# Side-chain changes in a nanobody designed against a Sphingomonas STAS/SEC14 domain protein

The target was a STAS/SEC14 domain-containing protein from Sphingomonas.

Target sequence: MFEEPGFTFGYDADGGILTITLVGLWTMQTVAAYAAATEELRGTAPPGATSDRTLVDLRRAHLHVRDVAAALSTFHERHAAQTRRTAVVVGSALGAIQARRISPARETRSFADIAAARAWLIAPGGADTDG

Starting nanobody, numbered sequentially rather than by an antibody scheme: QVQLQESGGGLVQAGGSLRLSCAASGSISSLLIIGWYRQAPGKQRELVAHSHMLAGTYYADSVKGRFTISRDNAKNTVYLQMNSLKPEDTAVYYCNAVRLGSSGGEDDYWGQGTQVTVSS

Predicted structure:
Amino acid sequence: MFEEPGFTFGYDADGGILTITLVGLWTMQTVAAYAAATEELRGTAPPGATSDRTLVDLRRAHLHVRDVAAALSTFHERHAAQTRRTAVVVGSALGAIQARRISPARETRSFADIAAARAWLIAPGGADTDG
Amino acid sequence: QVQLQESGGGLVQAGGSLRLSCAASGSISSLLIIGWYRQAPGKQRELVAHSHMLAGTYYADSVKGRFTISRDNAKNTVYLQMNSLKPEDTAVYYCNAVRLGSSGGEDDYWGQGTQVTVSS
């Protein structure tokens, strides 16, 4: 039995990193709630506030339902210009395949653990490193 | 659930300084907004300052340049440094937080308040 589907936003101020944790077996209702929360975060941010670095933890997420995967892919493509670097943390090879299907390939890198992801996000020129 | 507890209030002479603290029982790094309101006797509660998750700050015009809000995520504490205090700053100061919820977050959290009294 999966965890209750959901998401959590956080901020790592030391690294300037927006953190996003996704959990459970997602439905289209979960996608809609996620999109609404993303818009609330961005819409309430003061002028000039941005996060150039995003860490997405997918280790406990199941996003493979066809409609869910398609909607997330579209959502992330639409918002790709709002972040320079996105690190995705996955727990398995199957998780990595799942992550690639919902993420823009050019703007994301996959990692097996949070420490490696964080190190890549804060490194100078991390976006131009082939990973 | 986040519980908020203010401290640092008191009596101070005009022109003086005071630092308020708001200790949270949970991580403040995941809070959309955390900040301070105040309410003077017979008046409506008003926003004083807040800190957004993405590190932006807001100050009411009446306190700009005199008050500074800051976060210490490691201690789960938010501070309000109040300088050049005036009698009109006299109020009960409340810590307030808004969480960005996972499926319908609208939870507001409030502290019990701390009295600040500025004598002329």
């Amino acid at each position: 039995m999966f965890e209750e589907p959901g998401f959590t936003f956080g901020y790592d101020a030391d690294g300037g990193i927006l953190t996003i944790t996704l959990v459970g077996l997602w439905t289209m209702q979960t996608v809609a709630a996620y999109a609404a929360a993303t818009e609330e975060l961005r819409g309430t941010a003061p002028p000039g506030a941005t996060s150039d670095r995003t860490l997405v933890d997918l280790r406990r997420a199941h996003l493979h339902v066809r409609d869910v995967a398609a909607a997330l892919s579209t959502f992330h493509e639409r918002h790709a210009a709002q972040t320079r670097r996105t690190a995705v943390v996955v727990g398995s090879a199957l998780g990595a395949i799942q992550a690639r299907r919902i993420s823009p390939a050019r703007e994301t890198r996959s990692f097996a653990d949070i420490a490696a992801a964080r190190a890549w996000l804060i490194a100078p020129g991390g976006a131009d490193t082939d990973g | 659930q986040v519980q908020l507890q203010e401290s640092g209030g008191g009596l101070v002479q005009a022109g003086g300084s005071l630092r308020l603290s708001c200790a949270a029982s949970g991580s403040i790094s995941s809070l959309l907004i955390i900040g301070w309101y105040r309410q003077a006797p017979g008046k409506q509660r008003e926003l004083v300052a807040h800190s957004h998750m993405l590190a932006g700050t807001y100050y009411a015009d009446s306190v700009k340049g005199r008050f500074t809000i800051s976060r210490d995520n490691a201690k789960n504490t938010v501070y309000l440094q109040m300088n050049s205090l005036k009698p009109e700053d006299t109020a009960v100061y409340y810590c307030n937080a808004v969480r960005l919820g996972s499926s319908g977050g609208e939870d507001d959290y409030w502290g019990q308040g701390t009295q600040v009294t500025v004598s002329s």

All structures and outcomes here came from a prediction model, not from measurement, and real binding may differ.

## 1. Thr57→Ala

Thr57→Ala, in the binder's CDR2, gave a predicted gain. The starting nanobody could not be placed reliably on the target, whereas this variant could, with Ala57 just grazing target Pro46. So faint a contact hardly explained the gain, though dropping threonine's branched side chain may have helped the loop settle. This variant became the baseline.

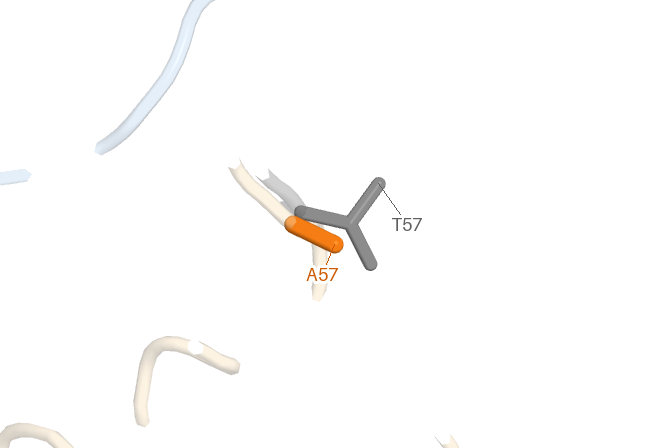
Thr57→Ala, with no target residue near enough to draw; close-ups show the old side chain in gray, the new one in orange and target residues in blue. In every panel, a dashed line is a polar contact in that particular model; the description keeps to bonds found in a majority of the models.

## 2. Leu32→Met

Predicted affinity decreased with Leu32→Met in CDR1. Leucine had rested against Glu40 and Leu41 on a target helix, and with methionine the docking became uncertain. Both are hydrophobic, so the compact, branched shape of leucine probably mattered. Leu32 stayed.

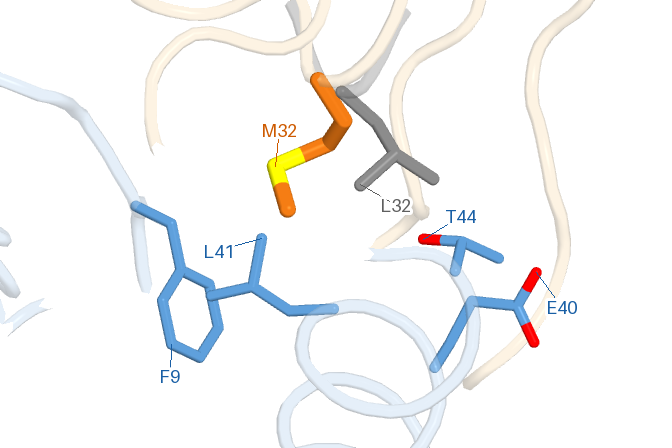
Leu32→Met overlaid on the baseline pose, with target Phe9, Glu40, Leu41 and Thr44.

## 3. Gly56→Ala

Gly56→Ala in CDR2 caused a large predicted loss. Gly56 had only brushed target Pro46, yet adding a methyl group left the nanobody without a dependable placement. Glycine allows backbone angles that other residues disfavor, and the loop may have needed them, or there may have been no room beside the proline. Glycine was retained.

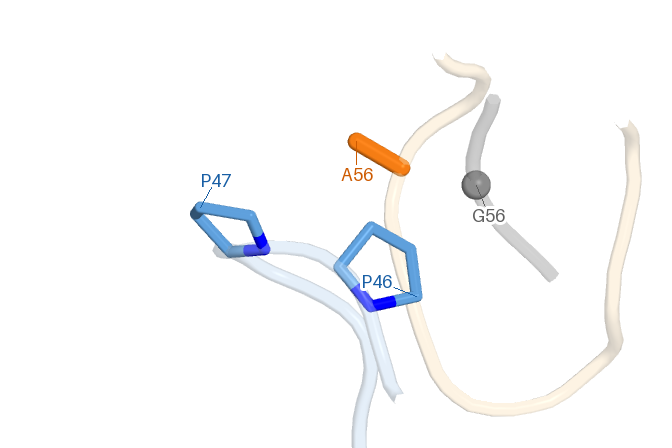
Gly56→Ala overlaid on the baseline pose, beside target Pro46 and Pro47.

## 4. Met53→Asn

With Met53→Asn, also in CDR2, predicted affinity fell sharply. Methionine had lain across Phe9 and Gly10 of a target strand and Leu41 of the helix; the asparagine variant had no well-defined binding mode. A short, polar amide was probably unable to cover this greasy surface and costly to bury there. The baseline kept Met53.

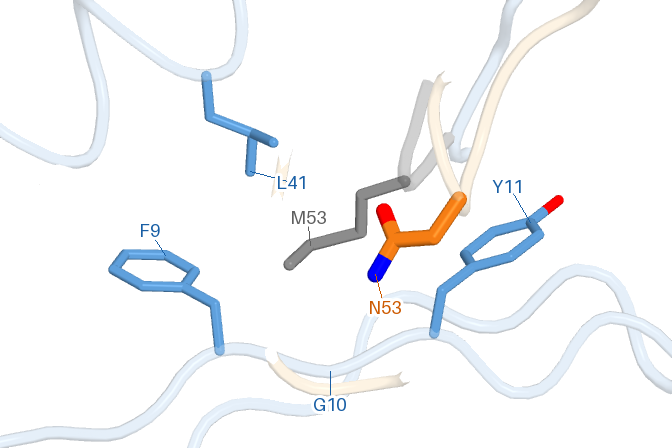
Met53→Asn overlaid on the baseline pose, with target Phe9, Gly10, Tyr11 and Leu41.

## 5. Ser103→Thr

Ser103→Thr in CDR3 left predicted affinity essentially unchanged. Serine and threonine each made only glancing contact with target Ala33, so the extra methyl apparently found nothing useful to do. The change was not adopted.

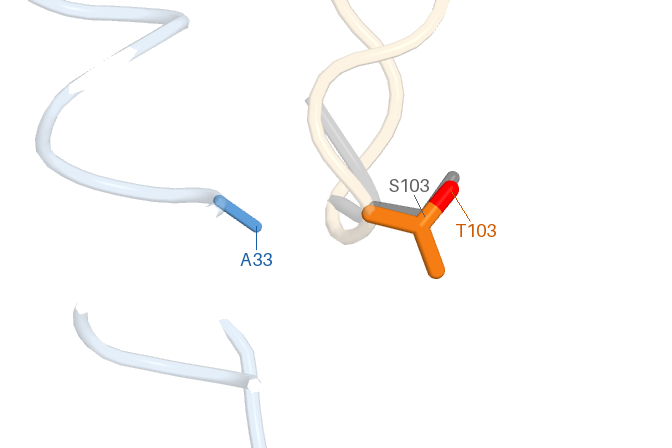
Ser103→Thr next to target Ala33.

## 6. Leu54→Ile

The CDR2 change Leu54→Ile brought a predicted loss. Leucine had nestled against target Tyr11 and Leu41, but the isoleucine variant could not be docked with confidence. These isomers differ in where they branch, which suggested that the site was sensitive to shape as well as hydrophobicity. Leu54 remained.

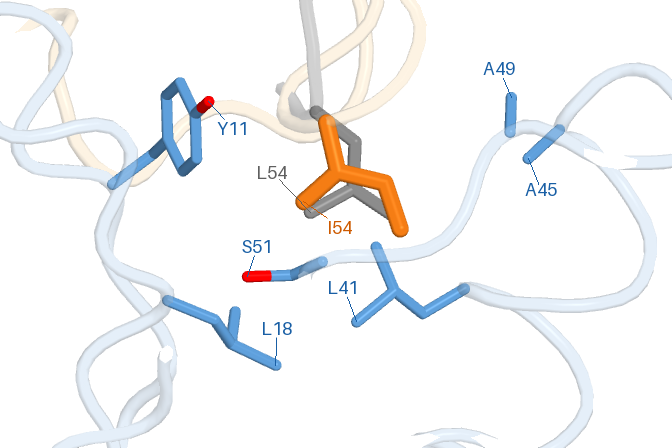
Leu54→Ile among target Tyr11, Leu18, Leu41, Ala45, Ala49 and Ser51.

## 7. Ser103→Gly

Ser103→Gly in CDR3 made no appreciable difference to predicted affinity. The light touch on target Ala33 disappeared, and binder Glu106 no longer pressed against the like-charged target Glu40. With threonine and glycine both tolerated, the side chain at 103 seemed to contribute little. The baseline was unchanged.

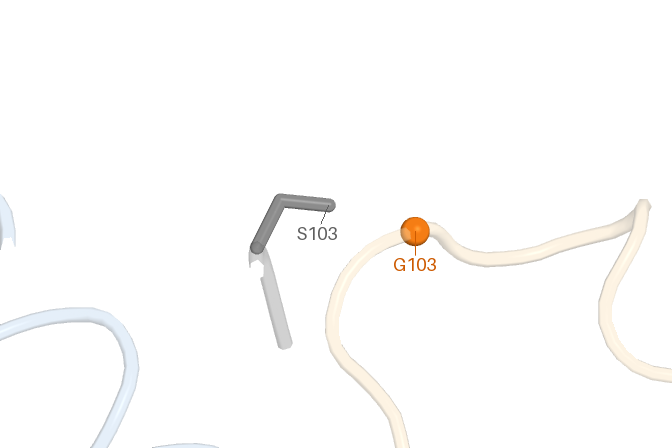
Ser103→Gly with the old binder overlaid on the new pose and no target residue near enough to draw.

## 8. His52→Met/Gly104→Glu

Combining His52→Met in CDR2 with Gly104→Glu in CDR3 produced a large predicted loss and no reliable pose. His52 had hydrogen-bonded to target Thr44 while packing against Thr44, Ala45 and Pro46; Gly104 had merely skimmed target Phe7 and Ala33. Methionine could not be expected to replace that hydrogen bond, and glutamate added bulk and charge to the loop. Either could have been responsible, and both were dropped.

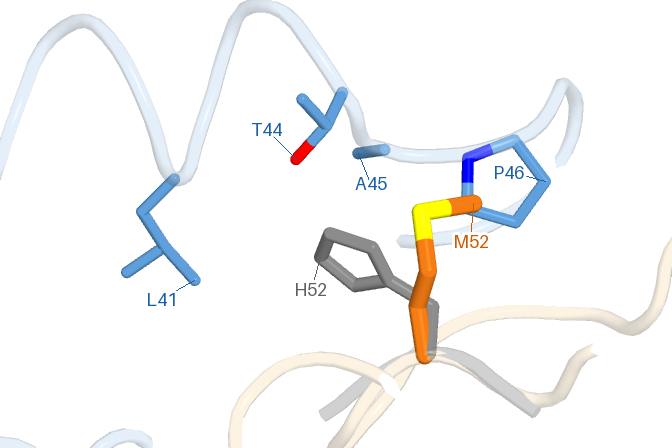
His52→Met overlaid on the baseline pose, with target Leu41, Thr44, Ala45 and Pro46.

## 9. Glu106→Arg

Predicted affinity rose sharply with Glu106→Arg in CDR3. The glutamate had sat against target Glu40, putting like charges together, whereas arginine formed a salt bridge with it. Turning repulsion into attraction was the likely cause.

Other parts of the binder also engaged more fully: His52 gained a hydrogen bond to the backbone of target Ala45, Met53 reached target Tyr11, and Ser102 made a backbone-to-backbone hydrogen bond with target Phe7. Arg106 joined Ala57 in the baseline.

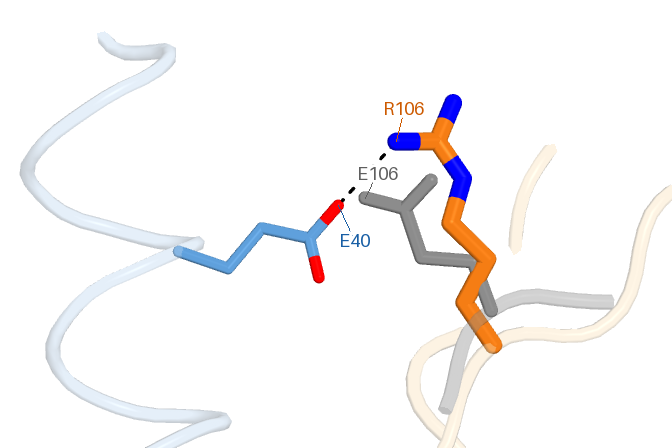
Glu106→Arg beside target Glu40.

## 10. Leu54→Phe

Leu54→Phe in CDR2 led to a predicted loss. The ring kept leucine's contacts with target Tyr11 and Leu41 and extended to Thr50 and Ser51, while binder Leu100 picked up target Leu41. However, His52 lost its hydrogen bond to Ala45 and its packing on Pro46, and the Ser102 bond to target Phe7 broke.

The larger side chain seemingly bought its contacts by shifting the binder off better ones. As with isoleucine, a different hydrophobic shape appeared to fit less well, and leucine stayed.

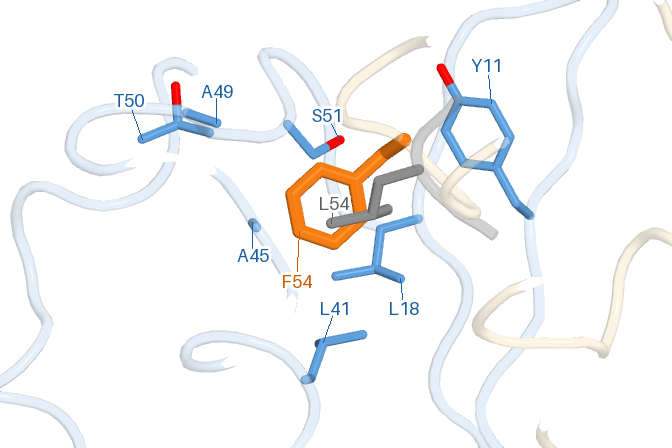
Leu54→Phe surrounded by target Tyr11, Leu18, Leu41, Ala45, Ala49, Thr50 and Ser51.

## 11. Gly104→Ser

Gly104→Ser in CDR3 was neutral for predicted affinity. Glycine's faint contacts with target Phe7 and Ala33 vanished, and serine made no lasting ones. Binder Leu100 gained packing on target Leu41 while Ser102 lost its backbone bond to Phe7, shifts that may have offset each other. Gly104 was kept.

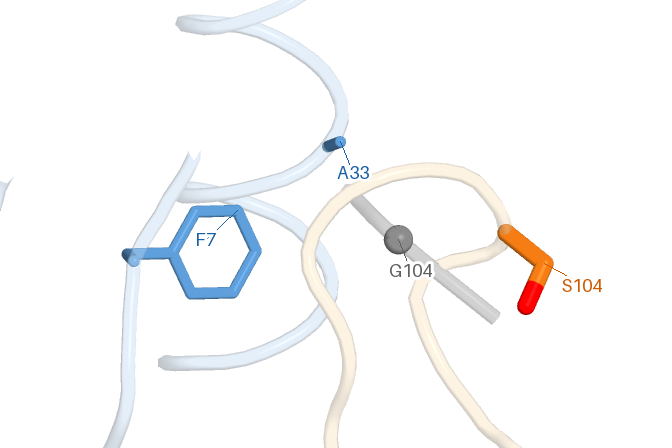
Gly104→Ser near target Phe7 and Ala33.

## 12. Leu100→Lys

A large predicted loss followed Leu100→Lys in CDR3. Leucine had packed against target Phe9, Ala37 and Glu40, spanning strand and helix, and with lysine no convincing pose remained. Although Glu40 offered an opposite charge, this spot was largely nonpolar, and burying lysine's charged tip was probably too costly. Leu100 was retained.

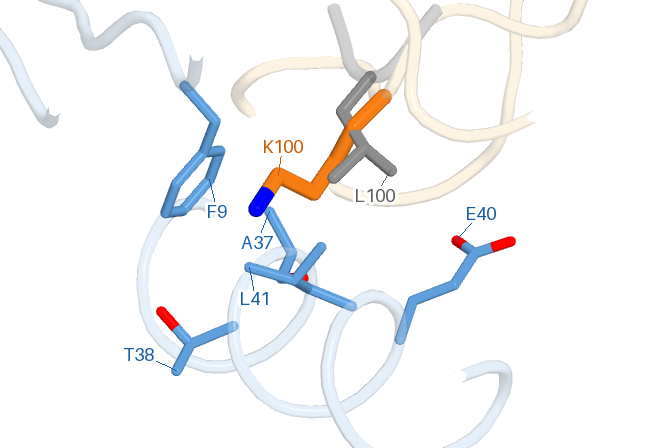
Leu100→Lys overlaid on the baseline pose, with target Phe9, Ala37, Thr38, Glu40 and Leu41.

## 13. His52→Trp

His52→Trp in CDR2 lowered predicted affinity steeply. Histidine had hydrogen-bonded to target Thr44 and to the backbones of Leu41 and Ala45, while packing where the helix gave way to the Pro46 loop. With tryptophan the placement became unreliable, probably because its bulky ring system could not reproduce that polar fit. This agreed with the His52→Met/Gly104→Glu result without proving its cause. His52 stayed.

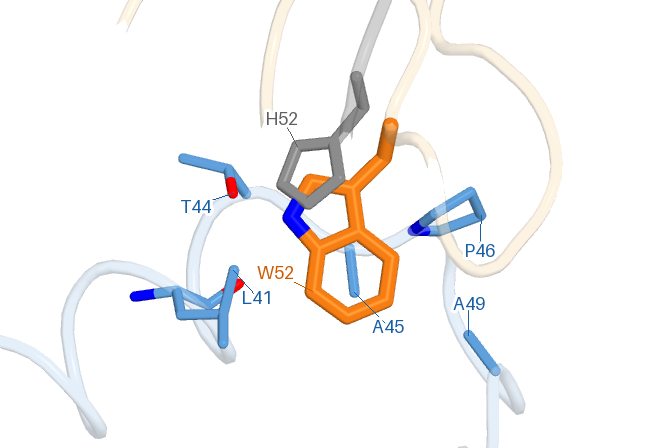
His52→Trp with target Leu41, Thr44, Ala45, Pro46 and Ala49.

## 14. Ser102→Arg

Ser102→Arg in CDR3 yielded a predicted gain. Both residues made the same backbone-to-backbone hydrogen bond with target Phe7, and arginine formed no new salt bridge, so the contacts did not explain the result. It may have steadied the loop or suited the target's overall negative charge. Arg102 was carried into the baseline.

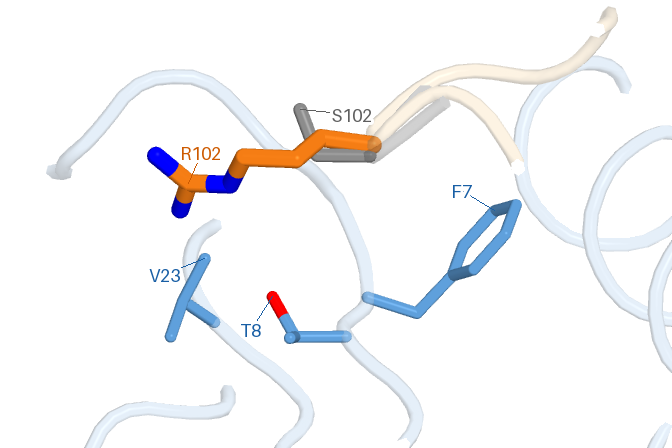
Ser102→Arg near target Phe7, Thr8 and Val23.

## 15. Ser30→Glu

Predicted affinity held about level with Ser30→Glu in CDR1. Serine had lightly touched target Phe9 and Gly10, whereas the longer glutamate leaned on Thr8 of the same strand. Meanwhile binder Leu54 lost contact with target Leu18, perhaps canceling any benefit. The baseline stood.

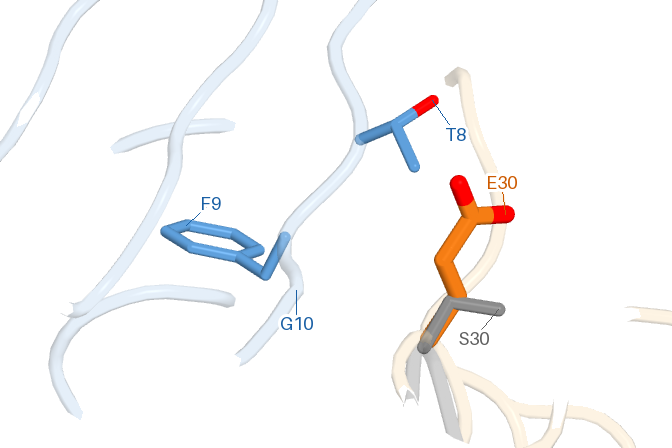
Ser30→Glu alongside target Thr8, Phe9 and Gly10.

## 16. Ser30→Glu/Ala55→Gly

Pairing Ser30→Glu in CDR1 with Ala55→Gly in CDR2 increased predicted affinity. Glu30 again packed against target Thr8, and Leu54 again lost target Leu18. Ala55 had grazed target Tyr11, Pro46 and Ala49, and glycine kept only the light touches on Pro46 and Ala49.

Since Ser30→Glu alone had been neutral, the gain pointed to Ala55→Gly, at least in the presence of Glu30. No added contact accounted for it, but glycine may have relaxed the turn. Both changes entered the baseline.

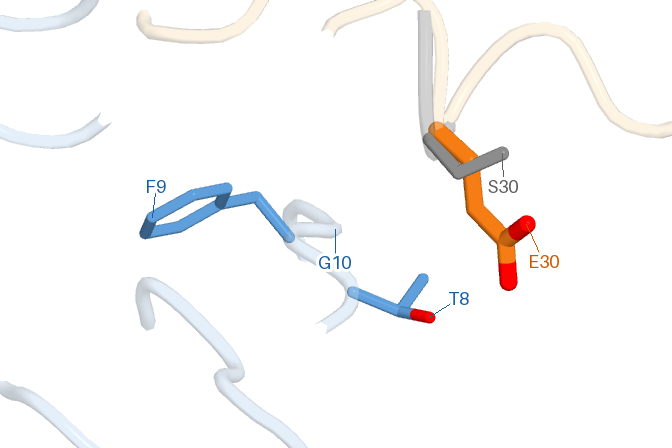
Ser30→Glu from the paired variant, with target Thr8, Phe9 and Gly10.

## 17. Arg99→Lys

Arg99→Lys in CDR3 had no notable effect on predicted affinity. Neither residue made persistent contact with the target, and the positive charge was preserved. Arg99 was left in place.

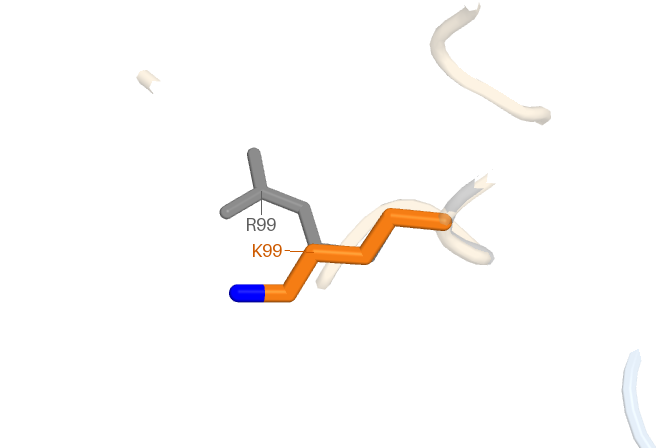
Arg99→Lys, with no target residue near enough to draw.

## What the predictions favored

The best design was variant 16, carrying Ser30→Glu/Ala55→Gly/Thr57→Ala/Ser102→Arg/Glu106→Arg. It showed a large predicted gain over the start and a confidently modelled interface.

Final sequence: QVQLQESGGGLVQAGGSLRLSCAASGSISELLIIGWYRQAPGKQRELVAHSHMLGGAYYADSVKGRFTISRDNAKNTVYLQMNSLKPEDTAVYYCNAVRLGRSGGRDDYWGQGTQVTVSS

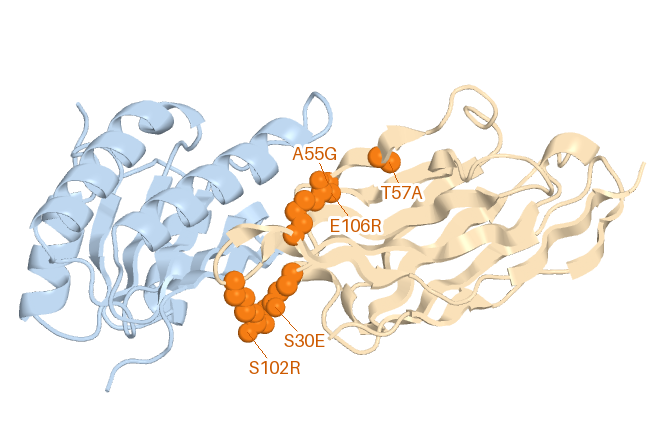
The final complex, with the target in pale blue, the binder in pale orange and side chains that differ from the start as orange spheres.

The predictions favored a hydrophobic core covering the target's Phe9–Tyr11 strand and the Ala37–Leu41 stretch of helix. On the binder, that meant methionine at 53 and leucine at 32, 54 and 100. Around this core, they favored histidine at 52 for hydrogen bonding at the helix end near target Thr44, and arginine at 106 opposite target Glu40.

Binder Ser29 and Arg102 made backbone-to-backbone bonds with target Tyr11 and Phe7, respectively. Glu30 rested on target Thr8, and Ser103 bonded to the backbone of target Pro5, though positions 30 and 103 had tolerated substitution. Small residues suited the CDR2 turn: glycine at 55 and 56, and alanine at 57.

The things to avoid, by these predictions, were a negative charge facing target Glu40, polar or charged side chains in the core, extra bulk at binder positions 52, 54 or 56, and even conservative-looking swaps of Leu32 or Leu54.